# Designing a minibinder for a Buchnera aphidicola FeS cluster biogenesis protein

Our target is the FeS cluster biogenesis domain-containing protein from Buchnera aphidicola.

Target sequence: MTNITISCKAIQQIQKLMKKENKIGIKLGIKKSGCAGMKYYMKFIKAIDKNDVCLISNSNIIISAYSKHVLMLNGTKIDFEKEGLNYNFKFKNKKIKDFCGCGESFNI

Starting binder sequence: MSPEDRARNERRLALLNELNRRLVDALAAEARRRGLPVVIEGGEVYLEDTGEELSPFEFDGAARLYDEVLAEFNAAVEAQ

Predicted complex (target, then binder):
Amino acid sequence: MTNITISCKAIQQIQKLMKKENKIGIKLGIKKSGCAGMKYYMKFIKAIDKNDVCLISNSNIIISAYSKHVLMLNGTKIDFEKEGLNYNFKFKNKKIKDFCGCGESFNI
Amino acid sequence: MSPEDRARNERRLALLNELNRRLVDALAAEARRRGLPVVIEGGEVYLEDTGEELSPFEFDGAARLYDEVLAEFNAAVEAQ
């Protein structure tokens, strides 16, 4: 069973951004960081690509992922938290111990 | 999604769940072989004494199986 957990705060923020940018959901991925291992990223999508996997599709949110990353993404927990004066999406997954942070560039 | 896209996605999720179960079973078996009591819950492996989630990358055999099941999944997606 694929196990992605996403908080209400994270869902609400994603919904706000999707409405602003006229998107239907998000696509999760993992890419190598040159200095520290692996980095989460998320982008807003207008459609689910043919080779992607739709992990969550309900009235609140659509979450898809690259097929080559879905097994690694299992067990990922997504939140939206205040850090100092800024708000950021936070990604946690115990399988991945060398992530160099959970900051993420988001296309708007 | 179209009914065809939804059916394709359901087959992909079923395969992903099957492959994850294979990995989780292998990881748990290896942990137990090494004297680490574990439980399987929610498609993940946990150490009984600490409740900490166990990563397949803790053991070379499980890490290798991870690569194999991922390759199988990606091949299946490419065929669809």
């Amino acid at each position: 069973m694929t196990n992605i957990t996403i908080s209400c705060k994270a869902i609400q923020q994603i919904q706000k951004l999707m409405k602003k940018e006229n998107k239907i959901g998000i696509k999760l991925g993992i890419k190598k960081s040159g200095c520290a291992g692996m980095k989460y990223y998320m982008k807003f999508i207008k459609a689910i690509d043919k080779n992607d996997v739709c992990l969550i599709s309900n009235s609140n949110i659509i979450i898809s992922a690259y097929s080559k990353h879905v097994l690694m993404l299992n067990g990922t927990k997504i939140d939206f938290e205040k850090e100092g004066l800024n708000y950021n999406f936070k990604f946690k997954n115990k399988k991945i111990k060398d992530f160099c942070g959970c900051g993420e560039s988001f296309n708007i | 999604m179209s009914p065809e896209d939804r059916a394709r996605n359901e087959r992909r999720l079923a395969l992903l769940n099957e492959l994850n179960r294979r990995l989780v079973d292998a990881l748990a078996a290896e942990a137990r072989r090494r004297g680490l009591p574990v439980v399987i819950e929610g498609g993940e492996v946990y150490l009984e004494d600490t409740g900490e989630e166990l990563s397949p990358f803790e053991f070379d055999g499980a890490a290798r199986l991870y690569d194999e099941v991922l390759a199988e999944f990606n091949a299946a997606v490419e065929a669809q």

Every structure and every effect on binding here is a computed prediction, presumably a reasonable guess, but never a measurement.

## 1. N20L

We begin in the binder's first helix, where variant N20L is predicted to bind about as well as the starting design. Asparagine already rests against target L71. Leucine keeps that contact and reaches target M1, while binder N17 adds a hydrogen bond to target T2. The extra contacts bring no clear benefit, so the starting design remains the current lead.

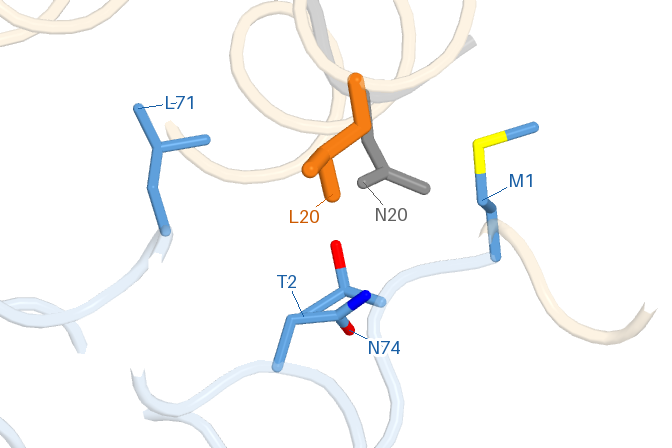
N20L beside target M1, T2, L71 and N74, with the old side chain gray, the new one orange and target residues blue. Dashes in these pictures mark polar contacts in a single prediction; the text follows the consensus of the predictions, so the two can differ.

## 2. E53N, P56N and E78S

This triple mutant should bind less avidly than the current lead. In the binder's loop, N53 lies against target K94 and K95, but without glutamate's negative charge, and N56 only grazes K95, where proline sat snugly. In the second helix, S78 gives up a faint contact with target N51. Lost charge or looser packing could be responsible; this step cannot separate them.

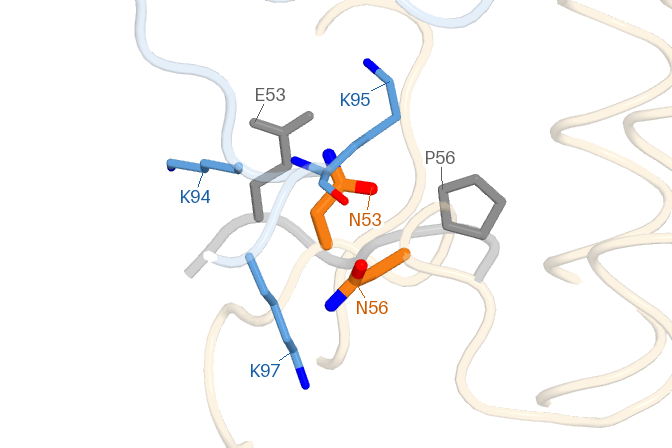
E53N and P56N near target K94, K95 and K97.

## 3. E44M

Next comes E44M, in the binder's second strand. Predicted affinity improves. Glutamate hardly reaches target N3, N74 and G75, whereas methionine settles against them. The backbone of binder G43 also gains a hydrogen bond to target N74, and binder E53 forms a salt bridge with target K95. A flexible, uncharged side chain probably fits this neutral patch better. We carry E44M forward in the current lead.

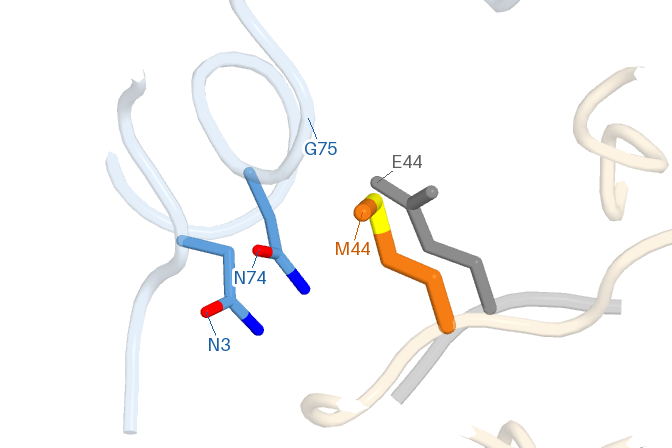
E44M with target N3, N74 and G75.

## 4. V69E

With V69E, in the second helix, the modelled complex forms far less readily than the current lead's. Both side chains merely brush target L71. The losses are elsewhere: the hydrogen bonds from binder G43 to target N74 and from binder N74 to target S67, and binder E53's bridge to target K95. Perhaps valine supports the binder's own fold, and a charge here unsettles it.

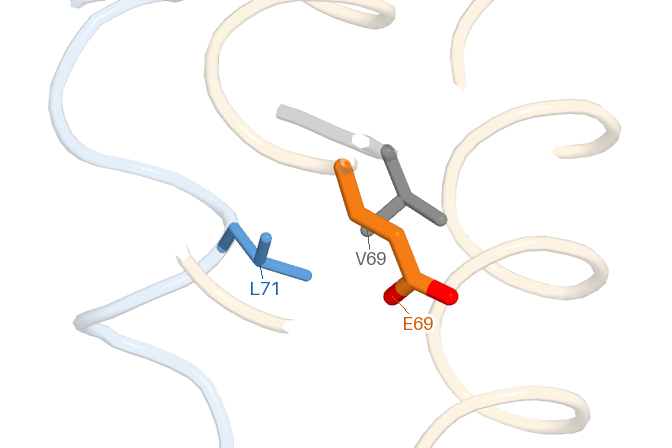
V69E beside target L71.

## 5. N9W, Y66I and V77Q

This variant behaves, in the prediction, as a severely compromised binder. Look at what the original residues do. N9, in the first helix, hydrogen-bonds to the backbone of target C54. In the second, Y66 covers target L71 and M72 and bonds to the M72 backbone, while V77 touches target S67. The variant has no reliable docked position, so we cannot trace the damage to any one replacement.

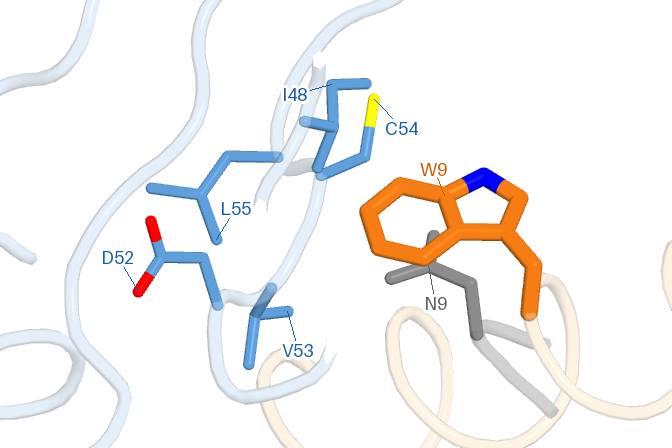
N9W near target D52, V53 and C54, with the variant laid onto the earlier design's pose.

## 6. E53D

The E53D mutant should hold the target less tightly than the current lead. Aspartate keeps the negative charge and still lies against target K94, but the salt bridge to target K95 disappears. Its side chain is one carbon shorter, which suggests that this loop position needs reach as well as charge.

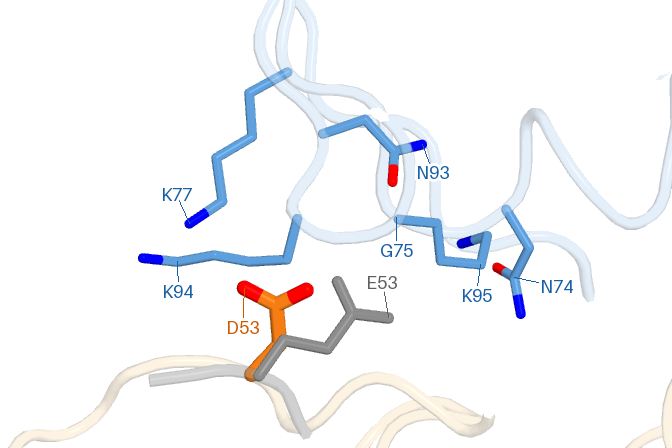
E53D with nearby target residues, including K77, K94 and K95.

## 7. P56K

Staying in the loop, we try P56K. Predicted affinity falls. Proline nestles against target K95, and lysine instead brings a positive charge close to it. Binder E53 now leans on K95, while binder Y66 loses its hydrogen bond to target M72. Repulsion is a natural explanation, and giving up proline's rigidity may contribute too.

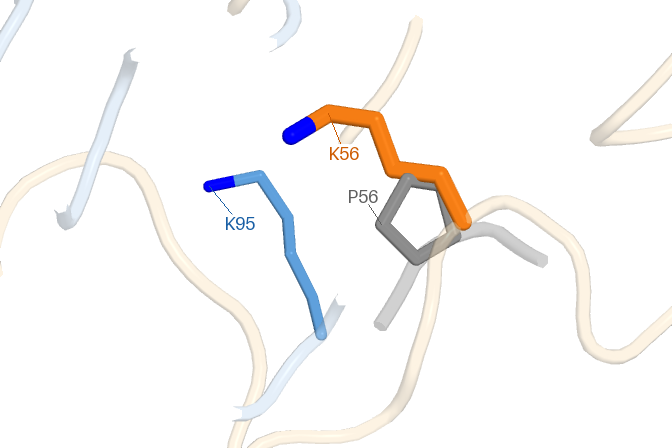
P56K next to target K95.

## 8. N9H

The N9H variant is expected to associate less readily than the current lead. Histidine still touches target C54 but loses asparagine's hydrogen bond to its backbone. Binder L13 also comes away from target V53, N17 loses its bond to target M1, and P56 leaves target K95. New contacts at target K94 and S67 evidently do not compensate. The small amide may help hold the first helix in place.

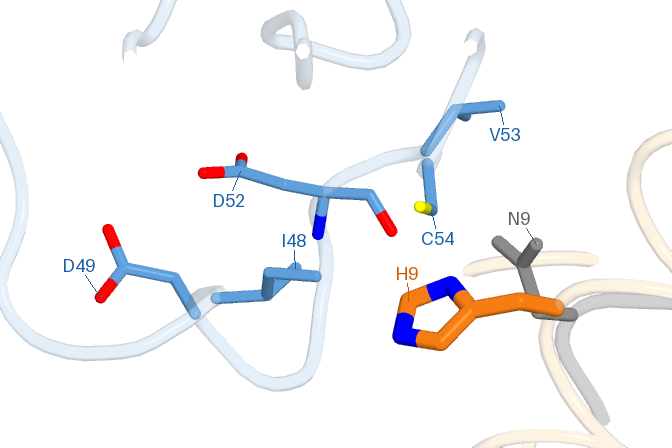
N9H with target D52, V53 and C54.

## 9. R8Y, N74V and V77A

Together, these replacements give a much poorer predicted binder. Position 8, in the first helix, only skims target K50 either way. In the second helix, V74 still touches target K68, but its side chain cannot hydrogen-bond, and the bonds to K68 and S67 go. A77 falls short of S67. Binder R12 gains contacts with target V53 and S67, while binder M1, G43 and E53 lose interactions. The blame may be shared.

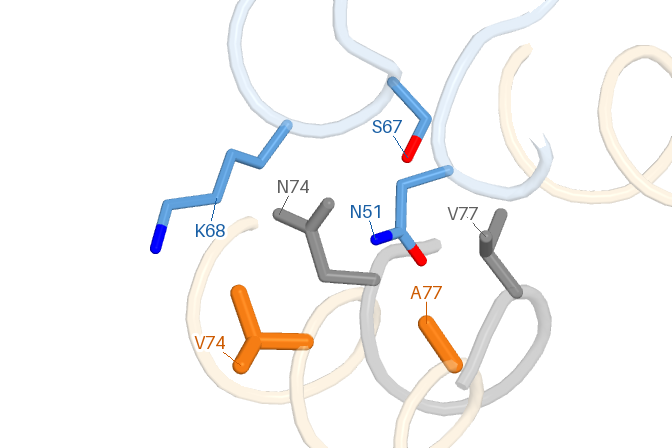
N74V and V77A near target N51, S67 and K68.

## 10. L70E

The L70E mutant, changed in the second helix, should bind more avidly than the current lead. Leucine touches target K68 and L71; glutamate retains only L71. Binder E53 switches its salt bridge from target K95 to K77, and Y66 meets K95. The hydrogen bonds from binder G43 to target N74 and binder N74 to target S67 vanish, so apparently neither is essential. An acid may suit the lysine-rich surroundings, though E70 makes no salt bridge and the contacts do not clearly explain the gain. L70E joins E44M in the current lead.

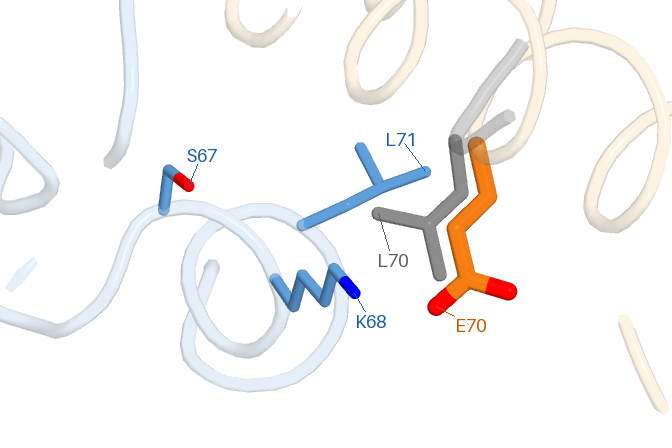
L70E with target S67, K68 and L71.

## 11. V69W

Now one residue back along that helix, to V69W. Predicted affinity drops sharply. Tryptophan, like valine, scarcely touches target L71, and binder N74 slips off target K68. That seems too little to explain so large an effect. With both a charged and a bulky replacement faring badly, I would infer that compact valine matters to the binder's internal packing.

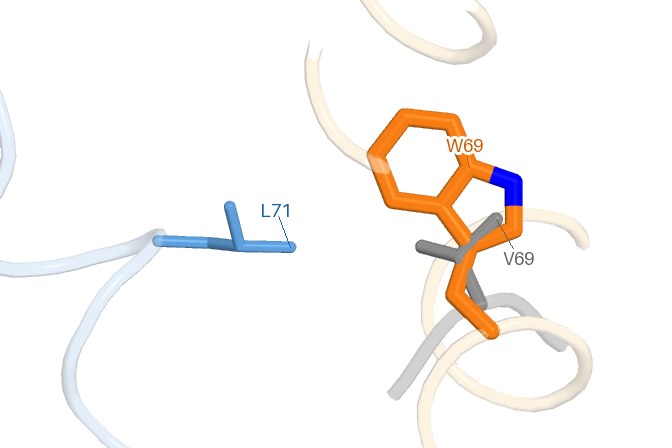
V69W beside target L71, with the old binder laid onto the new pose.

## 12. L16R, F57W and Y66P

This combination is predicted to associate far less readily than the current lead. Binder L16 normally rests on target T2, V70 and L71, F57 on M72 and K95, and Y66 on L71, M72 and K95. No trustworthy complex emerges for the variant. Arginine brings charge to a largely nonpolar patch, tryptophan adds bulk, and proline can break a helix, so all are suspects.

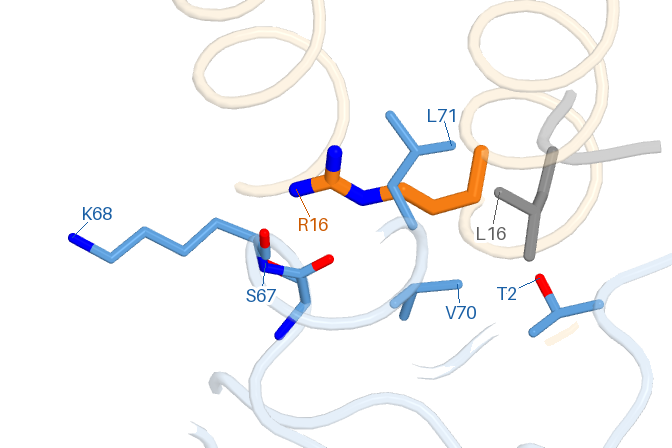
L16R near target T2, V70 and L71.

## 13. N20E, A62P and Y66F

This variant behaves as an improved binder in the prediction. Binder N20, which by now hydrogen-bonds to target N74, gives way to a glutamate that bonds to the side chain and backbone of target T2 and lies against T2 and N74. F66 keeps tyrosine's packing on target L71, M72 and K95 without the hydrogen bond to M72. Position 62, in the second helix, has no lasting target contact either way. The bonds to T2 are an appealing explanation, but no replacement is tested alone. All three enter the current lead.

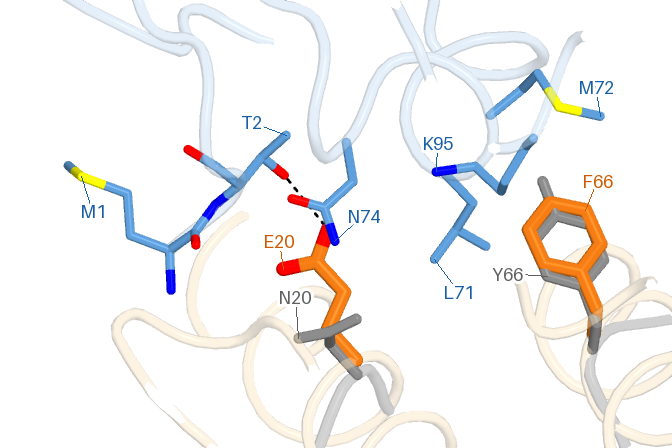
Y66F and N20E with target M1, T2, L71, M72, N74 and K95.

## 14. N17S, E53L and F57K

This mutant should bind much less avidly than the current lead. In the first helix, S17 loses asparagine's hydrogen bond to target M1 and hardly reaches it. L53 touches target K94 and K95 but cannot form the bridge to K77, and K57 abandons target M72 and K95. Binder E52's bridge to target K94 also goes. A more positive loop plausibly suits these lysines poorly, although S17 may share responsibility.

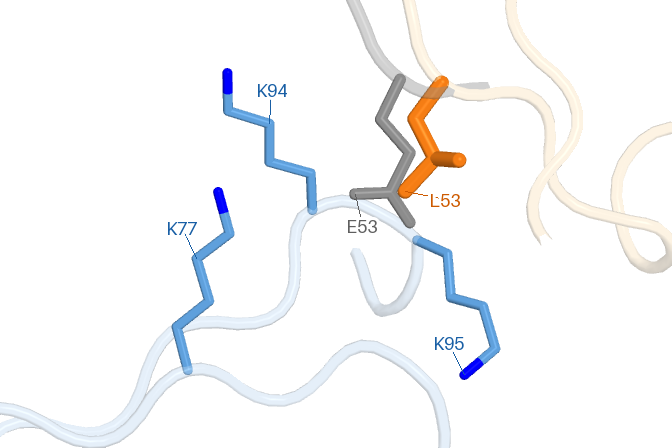
E53L among target K77, K94 and K95.

## 15. G43Y, F66L and N74D

Here are three more replacements, and predicted affinity worsens greatly. Binder Y43, in a loop, reaches target M1 and makes a backbone hydrogen bond to target N74, while binder D74 bonds to target S67. However, L66 only grazes target L71, M72 and K95, binder G42 loses its bond to target N3, and E20 leaves target N74. Losing the aromatic ring, or glycine's flexibility, may outweigh the new bonds.

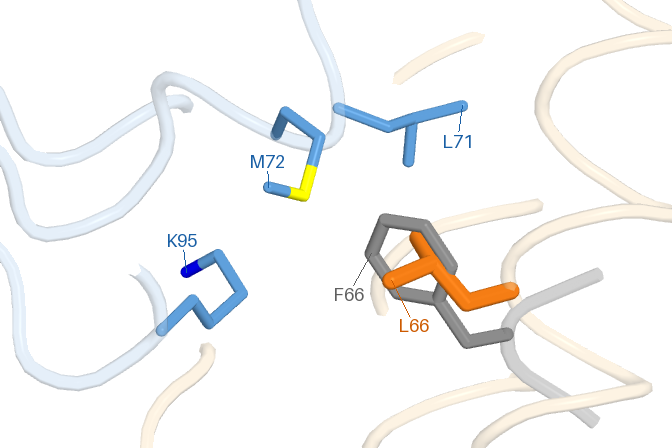
F66L with target L71, M72 and K95.

## 16. M44E, E53D and L54F

The modelled variant associates far less readily than the current lead. Restoring glutamate at binder position 44 trades contact with target G75 for K94. D53 gains a backbone bond to target K97 but loses the bridge to K77, and neighboring position 54 barely reaches K94 either way. Binder G42's bond to target N3 and E52's bridge to K94 disappear. This agrees with the single replacements that favored M44 and E53; the effect of F54 is unresolved.

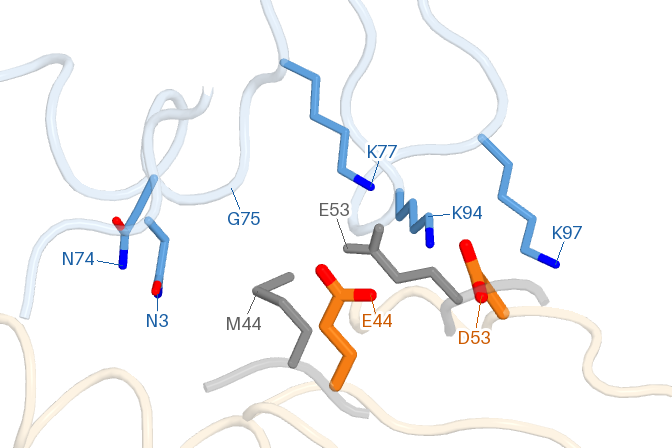
E53D and M44E near target N3, N74, G75, K77, K94 and K97.

## 17. R12S, E20F and F66V

This variant is predicted to be a badly compromised binder. It removes R12, which hydrogen-bonds from the first helix to the backbones of target K50 and D52, along with E20's bonding to target T2 and F66's ring over target L71 and M72. No dependable binding arrangement is found, so we cannot say which loss matters most.

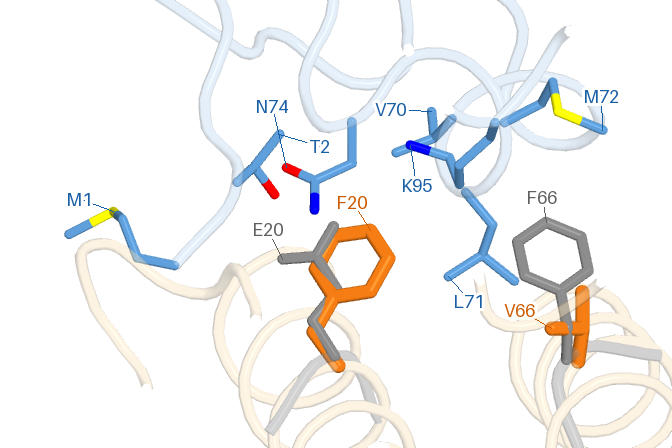
E20F and F66V near target T2, L71, M72, N74 and K95.

## 18. L13I

The L13I mutant should bind about as well as the current lead. In the first helix, leucine and isoleucine both sit against target V53. This nonpolar contact seems indifferent to where the side chain branches, and we keep L13.

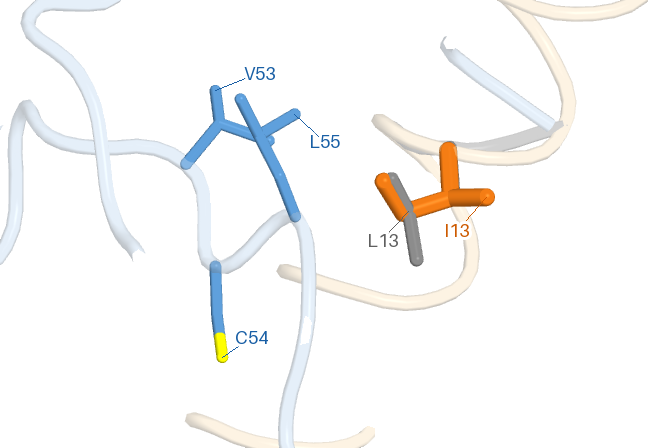
L13I with target V53, C54 and L55.

## 19. L16I

One turn along the helix we try L16I. Predicted affinity is maintained. Leucine touches target V70 and L71, while isoleucine touches T2 and V70. Binder R12 gains contact with target V53, as binder M1 leaves target I48 and F73 leaves V70. These shifts appear to balance, and L16 stays.

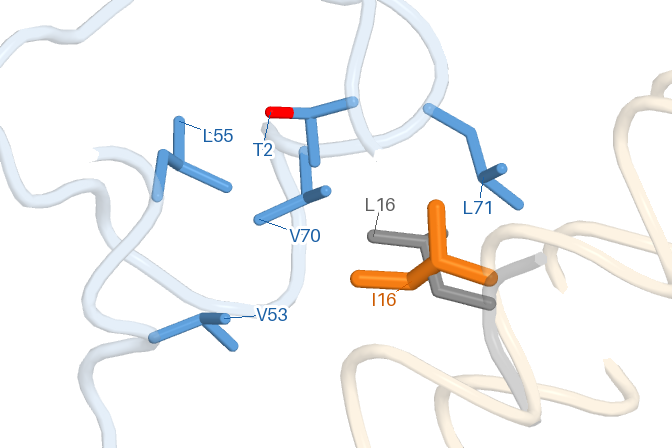
L16I near target T2, V70 and L71.

## What this target wants from a binder

The best design overall comes from step 13 and carries N20E, E44M, A62P, Y66F and L70E. Its predicted interface is confident, and it is expected to bind far better than the starting design.

Final binder sequence: MSPEDRARNERRLALLNELERRLVDALAAEARRRGLPVVIEGGMVYLEDTGEELSPFEFDGPARLFDEVEAEFNAAVEAQ

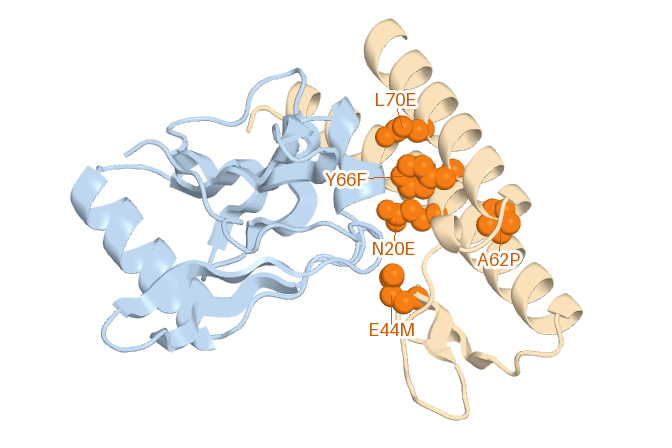
The whole final complex, with the target pale blue, the binder pale orange and side chains that differ from the start as orange spheres.

So what do the predictions favor? First, nonpolar cover for target V53, V70, L71 and M72, supplied by binder L13, L16, F57, F66 and F73. Isoleucine serves equally well at 13 or 16. Position 66 appears to prefer an aromatic ring, although every nonaromatic replacement there came with other changes. Methionine is favored over glutamate at 44, beside target G75.

Second, they favor polar side chains that reach the target's backbone: binder N9 to C54, R12 to K50 and D52, N17 to M1, and E20 to T2. Of these, only N9 is supported by a single replacement that weakens predicted binding.

Third, they favor acids facing the target's lysines. Binder E52 pairs with K94 and E53 with K77, while P56 rests on K95. Glutamate is also preferred to leucine at 70, for less clear reasons.

The predictions argue against shortening E53, putting a positive charge at 56, or swapping N9 for histidine. They also argue strongly against glutamate or tryptophan at 69, a reminder that a residue can matter greatly while hardly touching the target.